Engineer: What is the target?

Analyst: An ABM domain-containing protein from Pseudomonas, possibly just one domain of it. The binder is a nanobody, and the site spans a helical stretch and a neighbouring strand. All structures and outcomes here are computed, with each mutation judged by how a predicted interface scores, and none is measured.

Engineer: Here are the sequences, numbered sequentially rather than by an antibody scheme.

Target: MLQKKVVGTLEVLISSIKDLSLESSILACLSRLRAARGCLEYRFTRSHEQPDLWILQSQWASEEDMENHMGCRDLTDLIQLLAKFSRALQFSTRNGGGANAL

Starting nanobody: QVQLQESGGGLVQAGGSLRLSCAASGRTFIILSYGWFRQAPGKEREFVTAINTILGKTNYADSVKGRFTISRDNAKNTAYLQMNSLKPEDTAVYYCAGSLAFYARSLSEYDYWGQGTQVTVSS

Modelled complex:
């Protein structure tokens, strides 16, 4: 039986890279978010090809776990923080069980 | 930085229908859910319905379930409220609201508000 993974991706175009405290605030939020039920992984990555593109990617054991996460206060607080320093923000989801990952 | 503008309100007889629109402009990418609230004279503003812009998940107040339908057109940055089988108790000013939360229901979870549009349902 193939285990499905549900992936949430938050892509942020940062408008002010100069705020060094933003990255540490994100990392503190991630440690709390990783404790959520069904969280398999939560990563923060900066694209070296596009330095203002910041990517937060999470993996979940089920769709229900990911949907509960989308309603949690810690995520809302993180998005409110990122919105202050961004010019674009996009959240998307993907089931890892299908062949259509890209 | 987000502006919301409602339209489509008016006078309608009981049993009738209206469709409200909420057009968003400005930094619309931060709106992760749209909500509709209403306020009748002398009453507090109350939740009617909301839609998540990513998954399309909806939530309805019990008083409007089965009669009202919320939808969103992502390309137009517009939310809609289809109101069917209207009753005199639906008479209120209807407000569109926007939130940075994926699932928002309480007034405090909405950061942006329209000016409101009057809906009057006569018997």
């Amino acid at each position: 039986m193939l285990q499905k993974k549900v992936v949430g991706t938050l892509e942020v175009l940062i408008s002010s890279i100069k705020d060094l405290s933003l990255e540490s605030s994100i990392l503190a939020c991630l440690s709390r978010l990783r404790a959520a039920r069904g969280c398999l992984e939560y990563r923060f990555t900066r694209s070296h090809e596009q330095p203002d593109l910041w990517i937060l990617q999470s993996q979940w054991a089920s769709e229900e776990d990911m949907e509960n996460h989308m309603g949690c206060r810690d995520l809302t607080d993180l998005i409110q923080l990122l919105a202050k320093f961004s010019r674009a923000l996009q959240f998307s989801t993907r089931n890892g069980g299908g062949a259509n990952a890209l | 930085q987000v502006q919301l503008q409602e339209s489509g309100g008016g006078l309608v007889q009981a049993g009738g229908s209206l469709r409200l629109s909420c057009a968003a402009s400005g930094r619309t990418f931060i709106i992760l859910s749209y909500g509709w609230f209403r306020q009748a004279p002398g009453k507090e503003r109350e939740f009617v319905t909301a839609i998540n812009t990513i998954l399309g998940k909806t939530n309805y107040a019990d008083s409007v379930k089965g009669r009202f339908t919320i939808s969103r057109d992502n390309a137009k940055n517009t939310a809609y409220l289809q109101m069917n089988s209207l009753k005199p108790e639906d008479t209120a000013v209807y407000y569109c609201a926007g939130s940075l939360a994926f699932y928002a229901r309480s007034l405090s979870e909405y950061d942006y508000w329209g000016q409101g549009t009057q809906v009057t349902v006569s018997s």

How do they meet?

Analyst: The nanobody's CDR1 lies by the target's strand around Arg87 to Leu89. CDR2 meets Glu67 and Met70, with binder Lys57 forming a salt bridge to Glu67. CDR3 covers the helical surface from Met70 to Gln80.

Engineer: The first trial is F29R in CDR1, where the phenylalanine rests on the target's Arg87, Ala88 and Leu89. What happens?

Analyst: It ranks worse and is dropped. No reliable pose emerges, but a positive charge plausibly suits neither the greasy surface nor nearby Arg87.

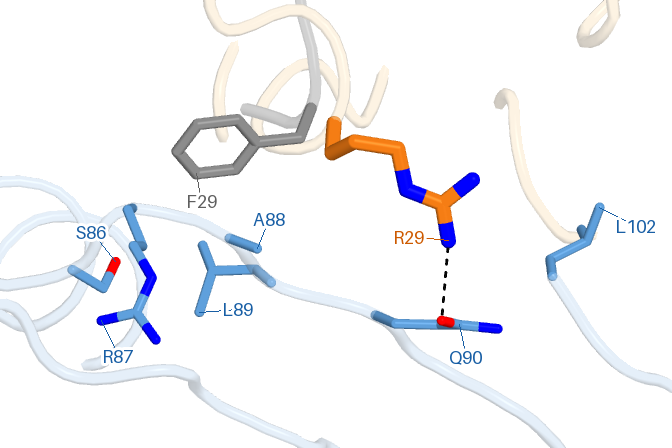
F29R by the target's Arg87, Ala88 and Leu89, with the old side chain gray, the new one orange and target residues blue. Each close-up shows one of several predicted models, with close polar atoms joined by dashes; some don't hold up in repeat predictions, and the text doesn't count them.

Engineer: And L32I, also in CDR1? The leucine touches the target's Ile79.

Analyst: The score is about level, so leucine stays. Isoleucine makes no steady target contact, suggesting that this one contributes little.

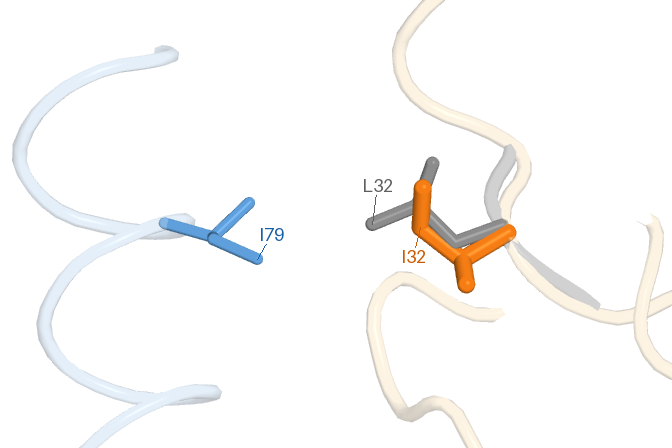
L32I beside the target's Ile79.

Engineer: In CDR3, Tyr103 lies against the target's Met70 and Gly71. What does Y103K do?

Analyst: It ranks about the same and is not adopted. Lysine only grazes those two residues, so the ring seems dispensable in this design.

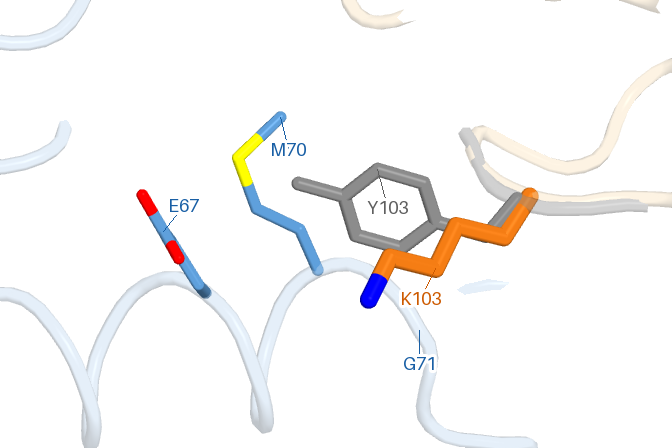
Y103K with the target's Glu67, Met70 and Gly71.

Engineer: Its neighbour Phe102 sits among the target's Met70, Leu75, Ile79 and Phe91. How does F102Y fare?

Analyst: It underperforms in silico, and phenylalanine remains. The pose is uncertain, but the added hydroxyl probably lacks a hydrogen-bond partner in such nonpolar surroundings.

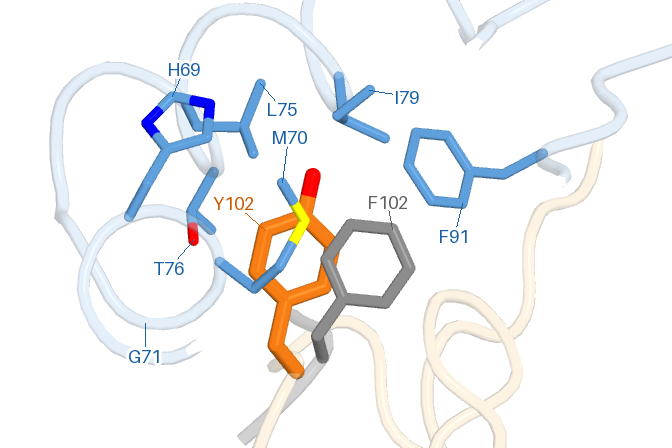
F102Y among the target's Met70, Leu75, Ile79 and Phe91.

Engineer: What about Y103W, replacing the tyrosine over the target's Met70 and Gly71?

Analyst: The ranking hardly moves, so the starting nanobody is still the best design so far. Tryptophan keeps both contacts and hydrogen-bonds to the backbone of the target's Glu67, with no evident benefit.

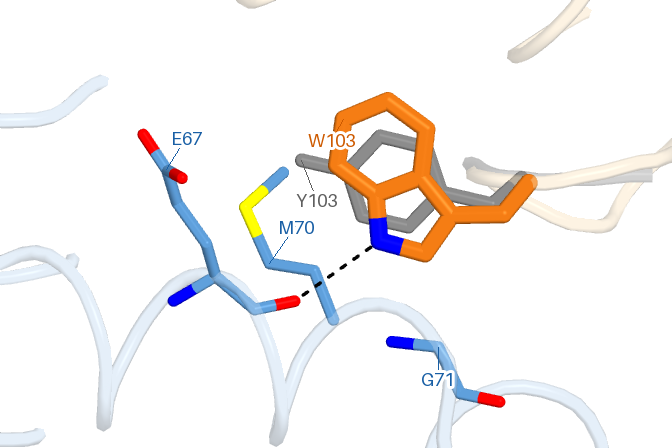
Y103W near the target's Glu67, Met70 and Gly71.

Engineer: In CDR2, Ile54 only brushes the target's Phe91. What comes of I54P?

Analyst: It outperforms the start in silico by a wide margin and becomes the best design so far. Proline settles against Phe91, and binder Leu32 gains contact with the target's Leu89. Proline's ring restricts the backbone, so it may hold the loop in a fitting shape while offering a compact nonpolar face to the aromatic ring.

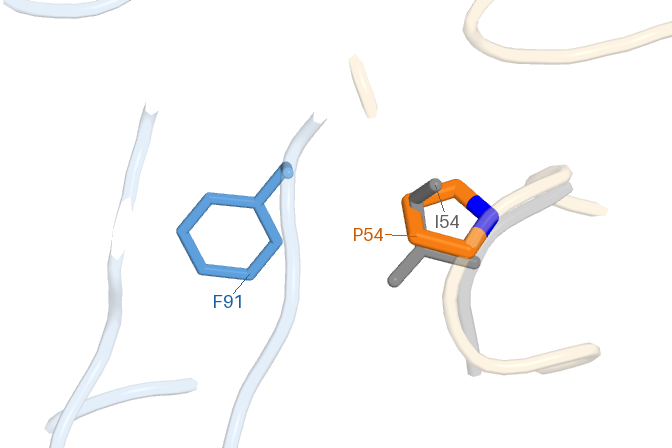
I54P next to the target's Phe91.

Engineer: With Pro54 in place, what does F29A do? The binder's ring still covers the target's Arg87, Ala88 and Leu89.

Analyst: It is inferior by the score and is discarded. Alanine reaches only Ala88. Together with the arginine result, that suggests this spot needs a large nonpolar side chain.

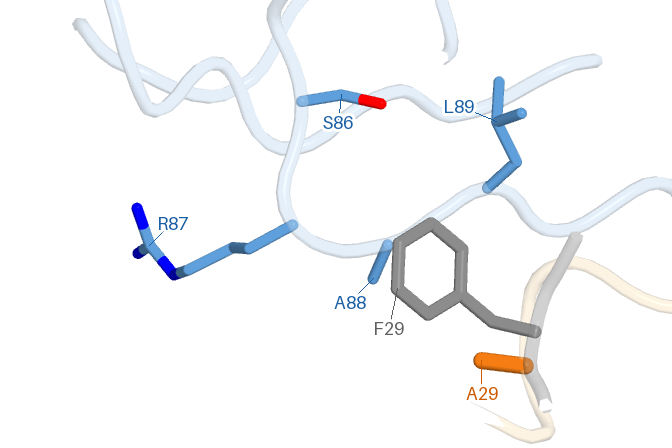
F29A along the target's Ser86 to Leu89.

Engineer: Binder Leu32 now contacts the target's Ile79 and Leu89. How about L32R?

Analyst: That ranks far worse, so it is left behind. Arginine skims the target's Ile79, Leu89 and Phe91, while binder Phe29 picks up Ser86 and Ile30 picks up Ala83. Those additions apparently cannot offset placing a bulky charged group by a hydrophobic patch.

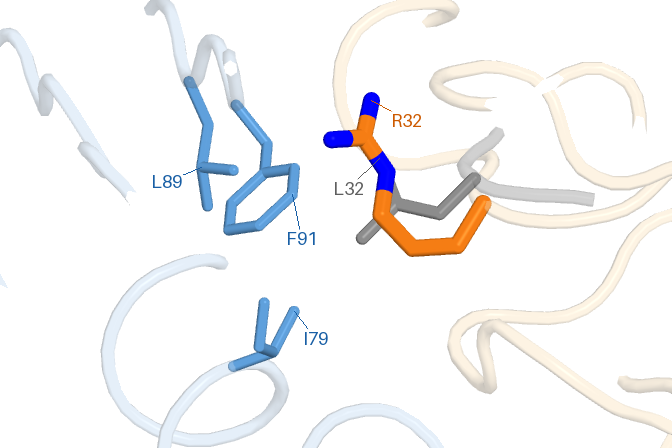
L32R with the target's Ile79, Leu89 and Phe91.

Engineer: In this design, binder Tyr103 rests on just the target's Met70. What happens with Y103R?

Analyst: It underperforms in silico and is not kept. Arginine hydrogen-bonds to the target's Glu67 backbone and touches Gly71, but leaves Met70. The target's Ile79 also loses binder Phe102 and gains Leu100. The lost packing may outweigh the new bond.

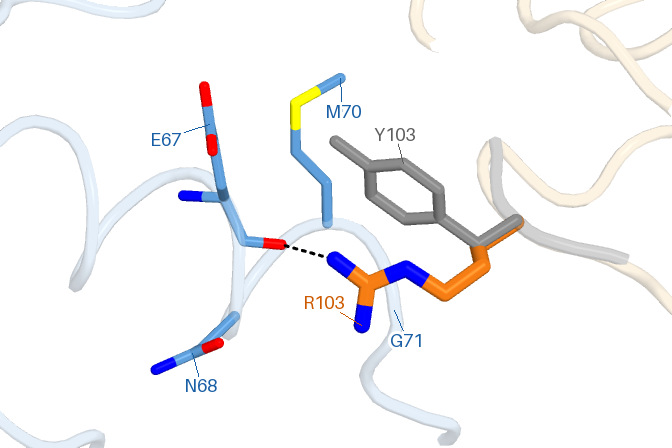
Y103R near the target's Glu67, Asn68, Met70 and Gly71.

Engineer: And Y103Q, putting a neutral amide in place of that ring on the target's Met70?

Analyst: By the score it is also inferior, so tyrosine stays. Glutamine makes the same Glu67 bond and Gly71 contact, again without Met70, and binder Leu100 reaches Ile79. Covering Met70 may matter, though lysine scarcely did so and was tolerated before Pro54 arrived. The contacts don't fully explain that difference.

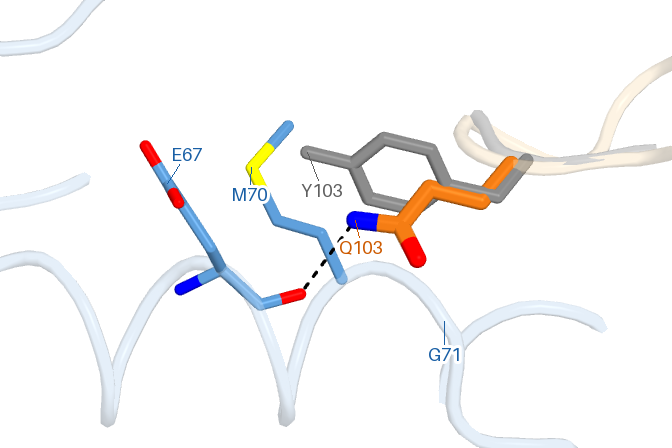
Y103Q by the target's Glu67, Met70 and Gly71.

Engineer: What does F102Y do now that Pro54 is present? The phenylalanine still meets the target's Met70, Leu75, Ile79 and Phe91.

Analyst: It ranks far worse and is rejected. Again there is no dependable pose. The same direction in two backgrounds supports the idea that this pocket tolerates a hydroxyl poorly.

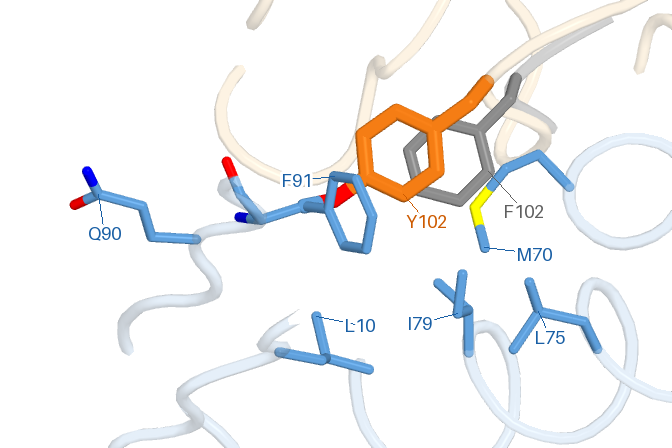
F102Y with the target's Leu10, Met70, Leu75, Ile79 and Phe91.

Engineer: CDR3's Leu100 leans on the target's Gln80 and Ala83. What about L100V?

Analyst: The two are roughly tied by the score, and leucine is retained. Valine keeps only Gln80, but binder Ile30 now touches Ala83, perhaps making up for the shorter side chain.

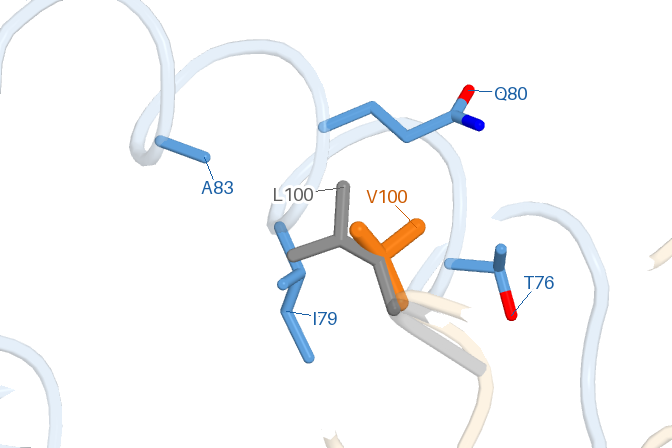
L100V beside the target's Thr76, Ile79, Gln80 and Ala83.

Engineer: How does L32S fare, replacing the leucine against the target's Ile79 and Leu89?

Analyst: It ranks worse and is set aside. Serine has no lasting target contact, and this small polar residue seems to offer nothing in exchange for the lost packing.

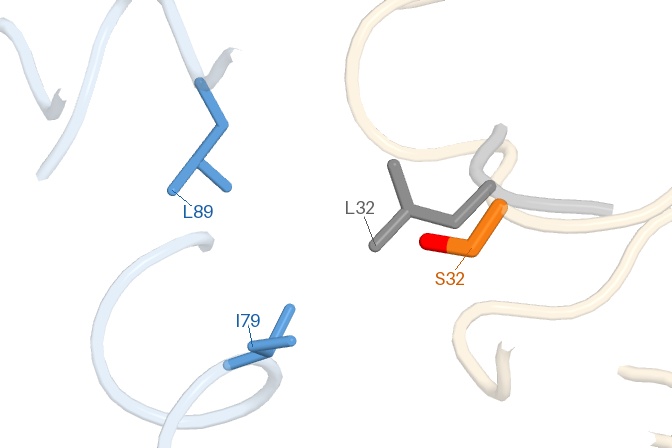
L32S with the target's Ile79 and Leu89.

Engineer: And L32P, at that same leucine by the target's Ile79 and Leu89?

Analyst: It is superior by the score, and joins Pro54 in the best design so far. Proline has no steady target contact either, but the loop around it gains some. Binder Thr28 and Ile30 form backbone-to-backbone hydrogen bonds with the target's Leu89, and Phe29 reaches Ala83. Proline probably shapes CDR1 to pair with the strand. Since isoleucine also gave up contact without penalty, loop shape and nonpolar character seem to count more here than direct packing.

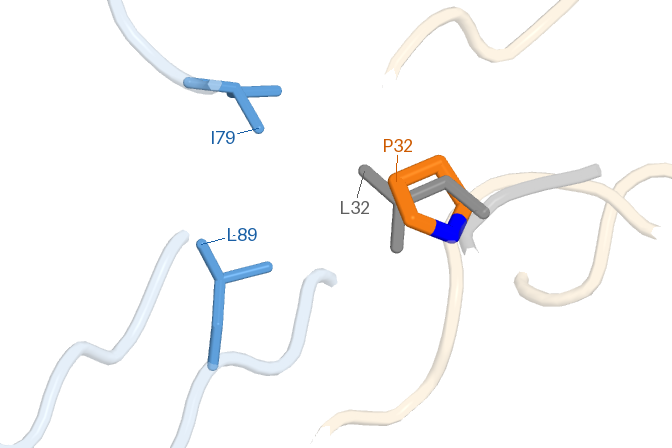
L32P with the target's Ile79 and Leu89.

Engineer: CDR1's Arg27 hydrogen-bonds to the backbone of the target's Ala83 and Ser86. What does R27K do?

Analyst: It outperforms the double-proline design in silico and is carried forward. Lysine preserves both hydrogen bonds and also lies against the target's Arg87. Its slimmer tip may fit better while still presenting a positive charge to backbone carbonyls.

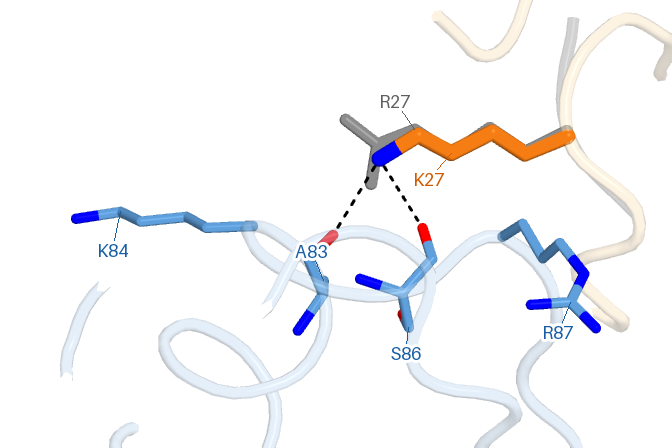
R27K among the target's Ala83, Lys84, Ser86 and Arg87.

Engineer: Binder Leu100 now touches the target's Ile79, Gln80 and Ala83. What comes of L100I?

Analyst: It ranks far worse, so leucine stays. Isoleucine keeps Gln80 but trades Ile79 and Ala83 for Thr76. Binder Leu55 gains the target's Thr93, while Phe29 loses Arg87 and Ala88, hinting at a shift that disturbs CDR1. Branching near the backbone cannot be the whole reason, since valine shares it and was tolerated in an earlier design.

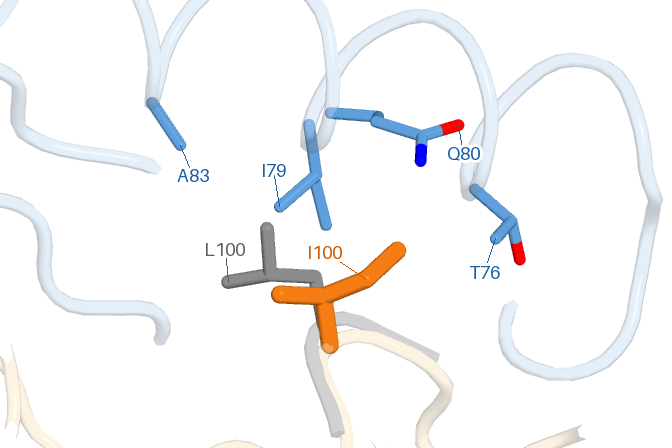
L100I by the target's Thr76, Ile79, Gln80 and Ala83.

Engineer: Which design is best overall?

Analyst: The one with I54P, L32P and R27K. It ranks far better than the start, and its interface is predicted with confidence, though real binding remains unknown.

Final nanobody: QVQLQESGGGLVQAGGSLRLSCAASGKTFIIPSYGWFRQAPGKEREFVTAINTPLGKTNYADSVKGRFTISRDNAKNTAYLQMNSLKPEDTAVYYCAGSLAFYARSLSEYDYWGQGTQVTVSS

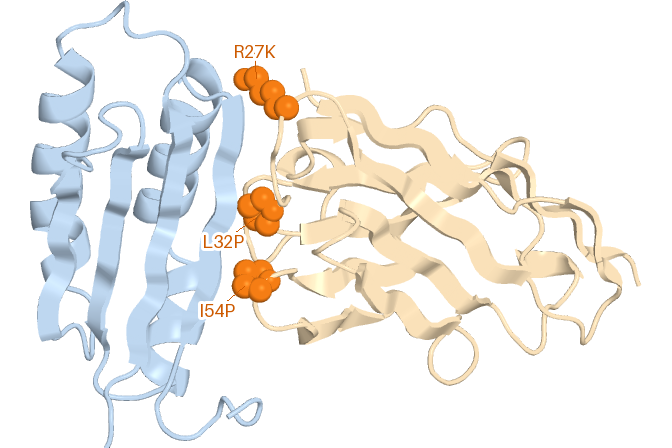
The final complex, with the target pale blue, the binder pale orange and the side chains that differ from the start as orange spheres.

Engineer: So what does this target want from a binder?

Analyst: The predictions favor a nonpolar centre beside a paired strand. Binder Phe102 sits among the target's Met70, Leu75, Ile79 and Phe91, with compact Pro54 against Met70 and Phe91. Along the strand, binder Thr28 and Ile30 supply backbone hydrogen bonds, apparently helped by Pro32. Position 29 favors a large hydrophobic ring, and position 27 a lysine reaching the backbone of the target's Ala83 and Ser86.

On the helical side, the predictions favor binder Leu100 against the target's Ile79, Gln80 and Ala83, and an aromatic residue at 103 over Met70. Binder Lys57 pairs with Glu67 and Asp111 hydrogen-bonds to Gln80, though neither is tested by mutation.

The predictions disfavor a hydroxyl on the binder's ring at 102, arginine or alanine at 29, arginine or serine at 32, isoleucine at 100, and arginine or glutamine at 103, where an added hydrogen bond is not enough to improve the ranking.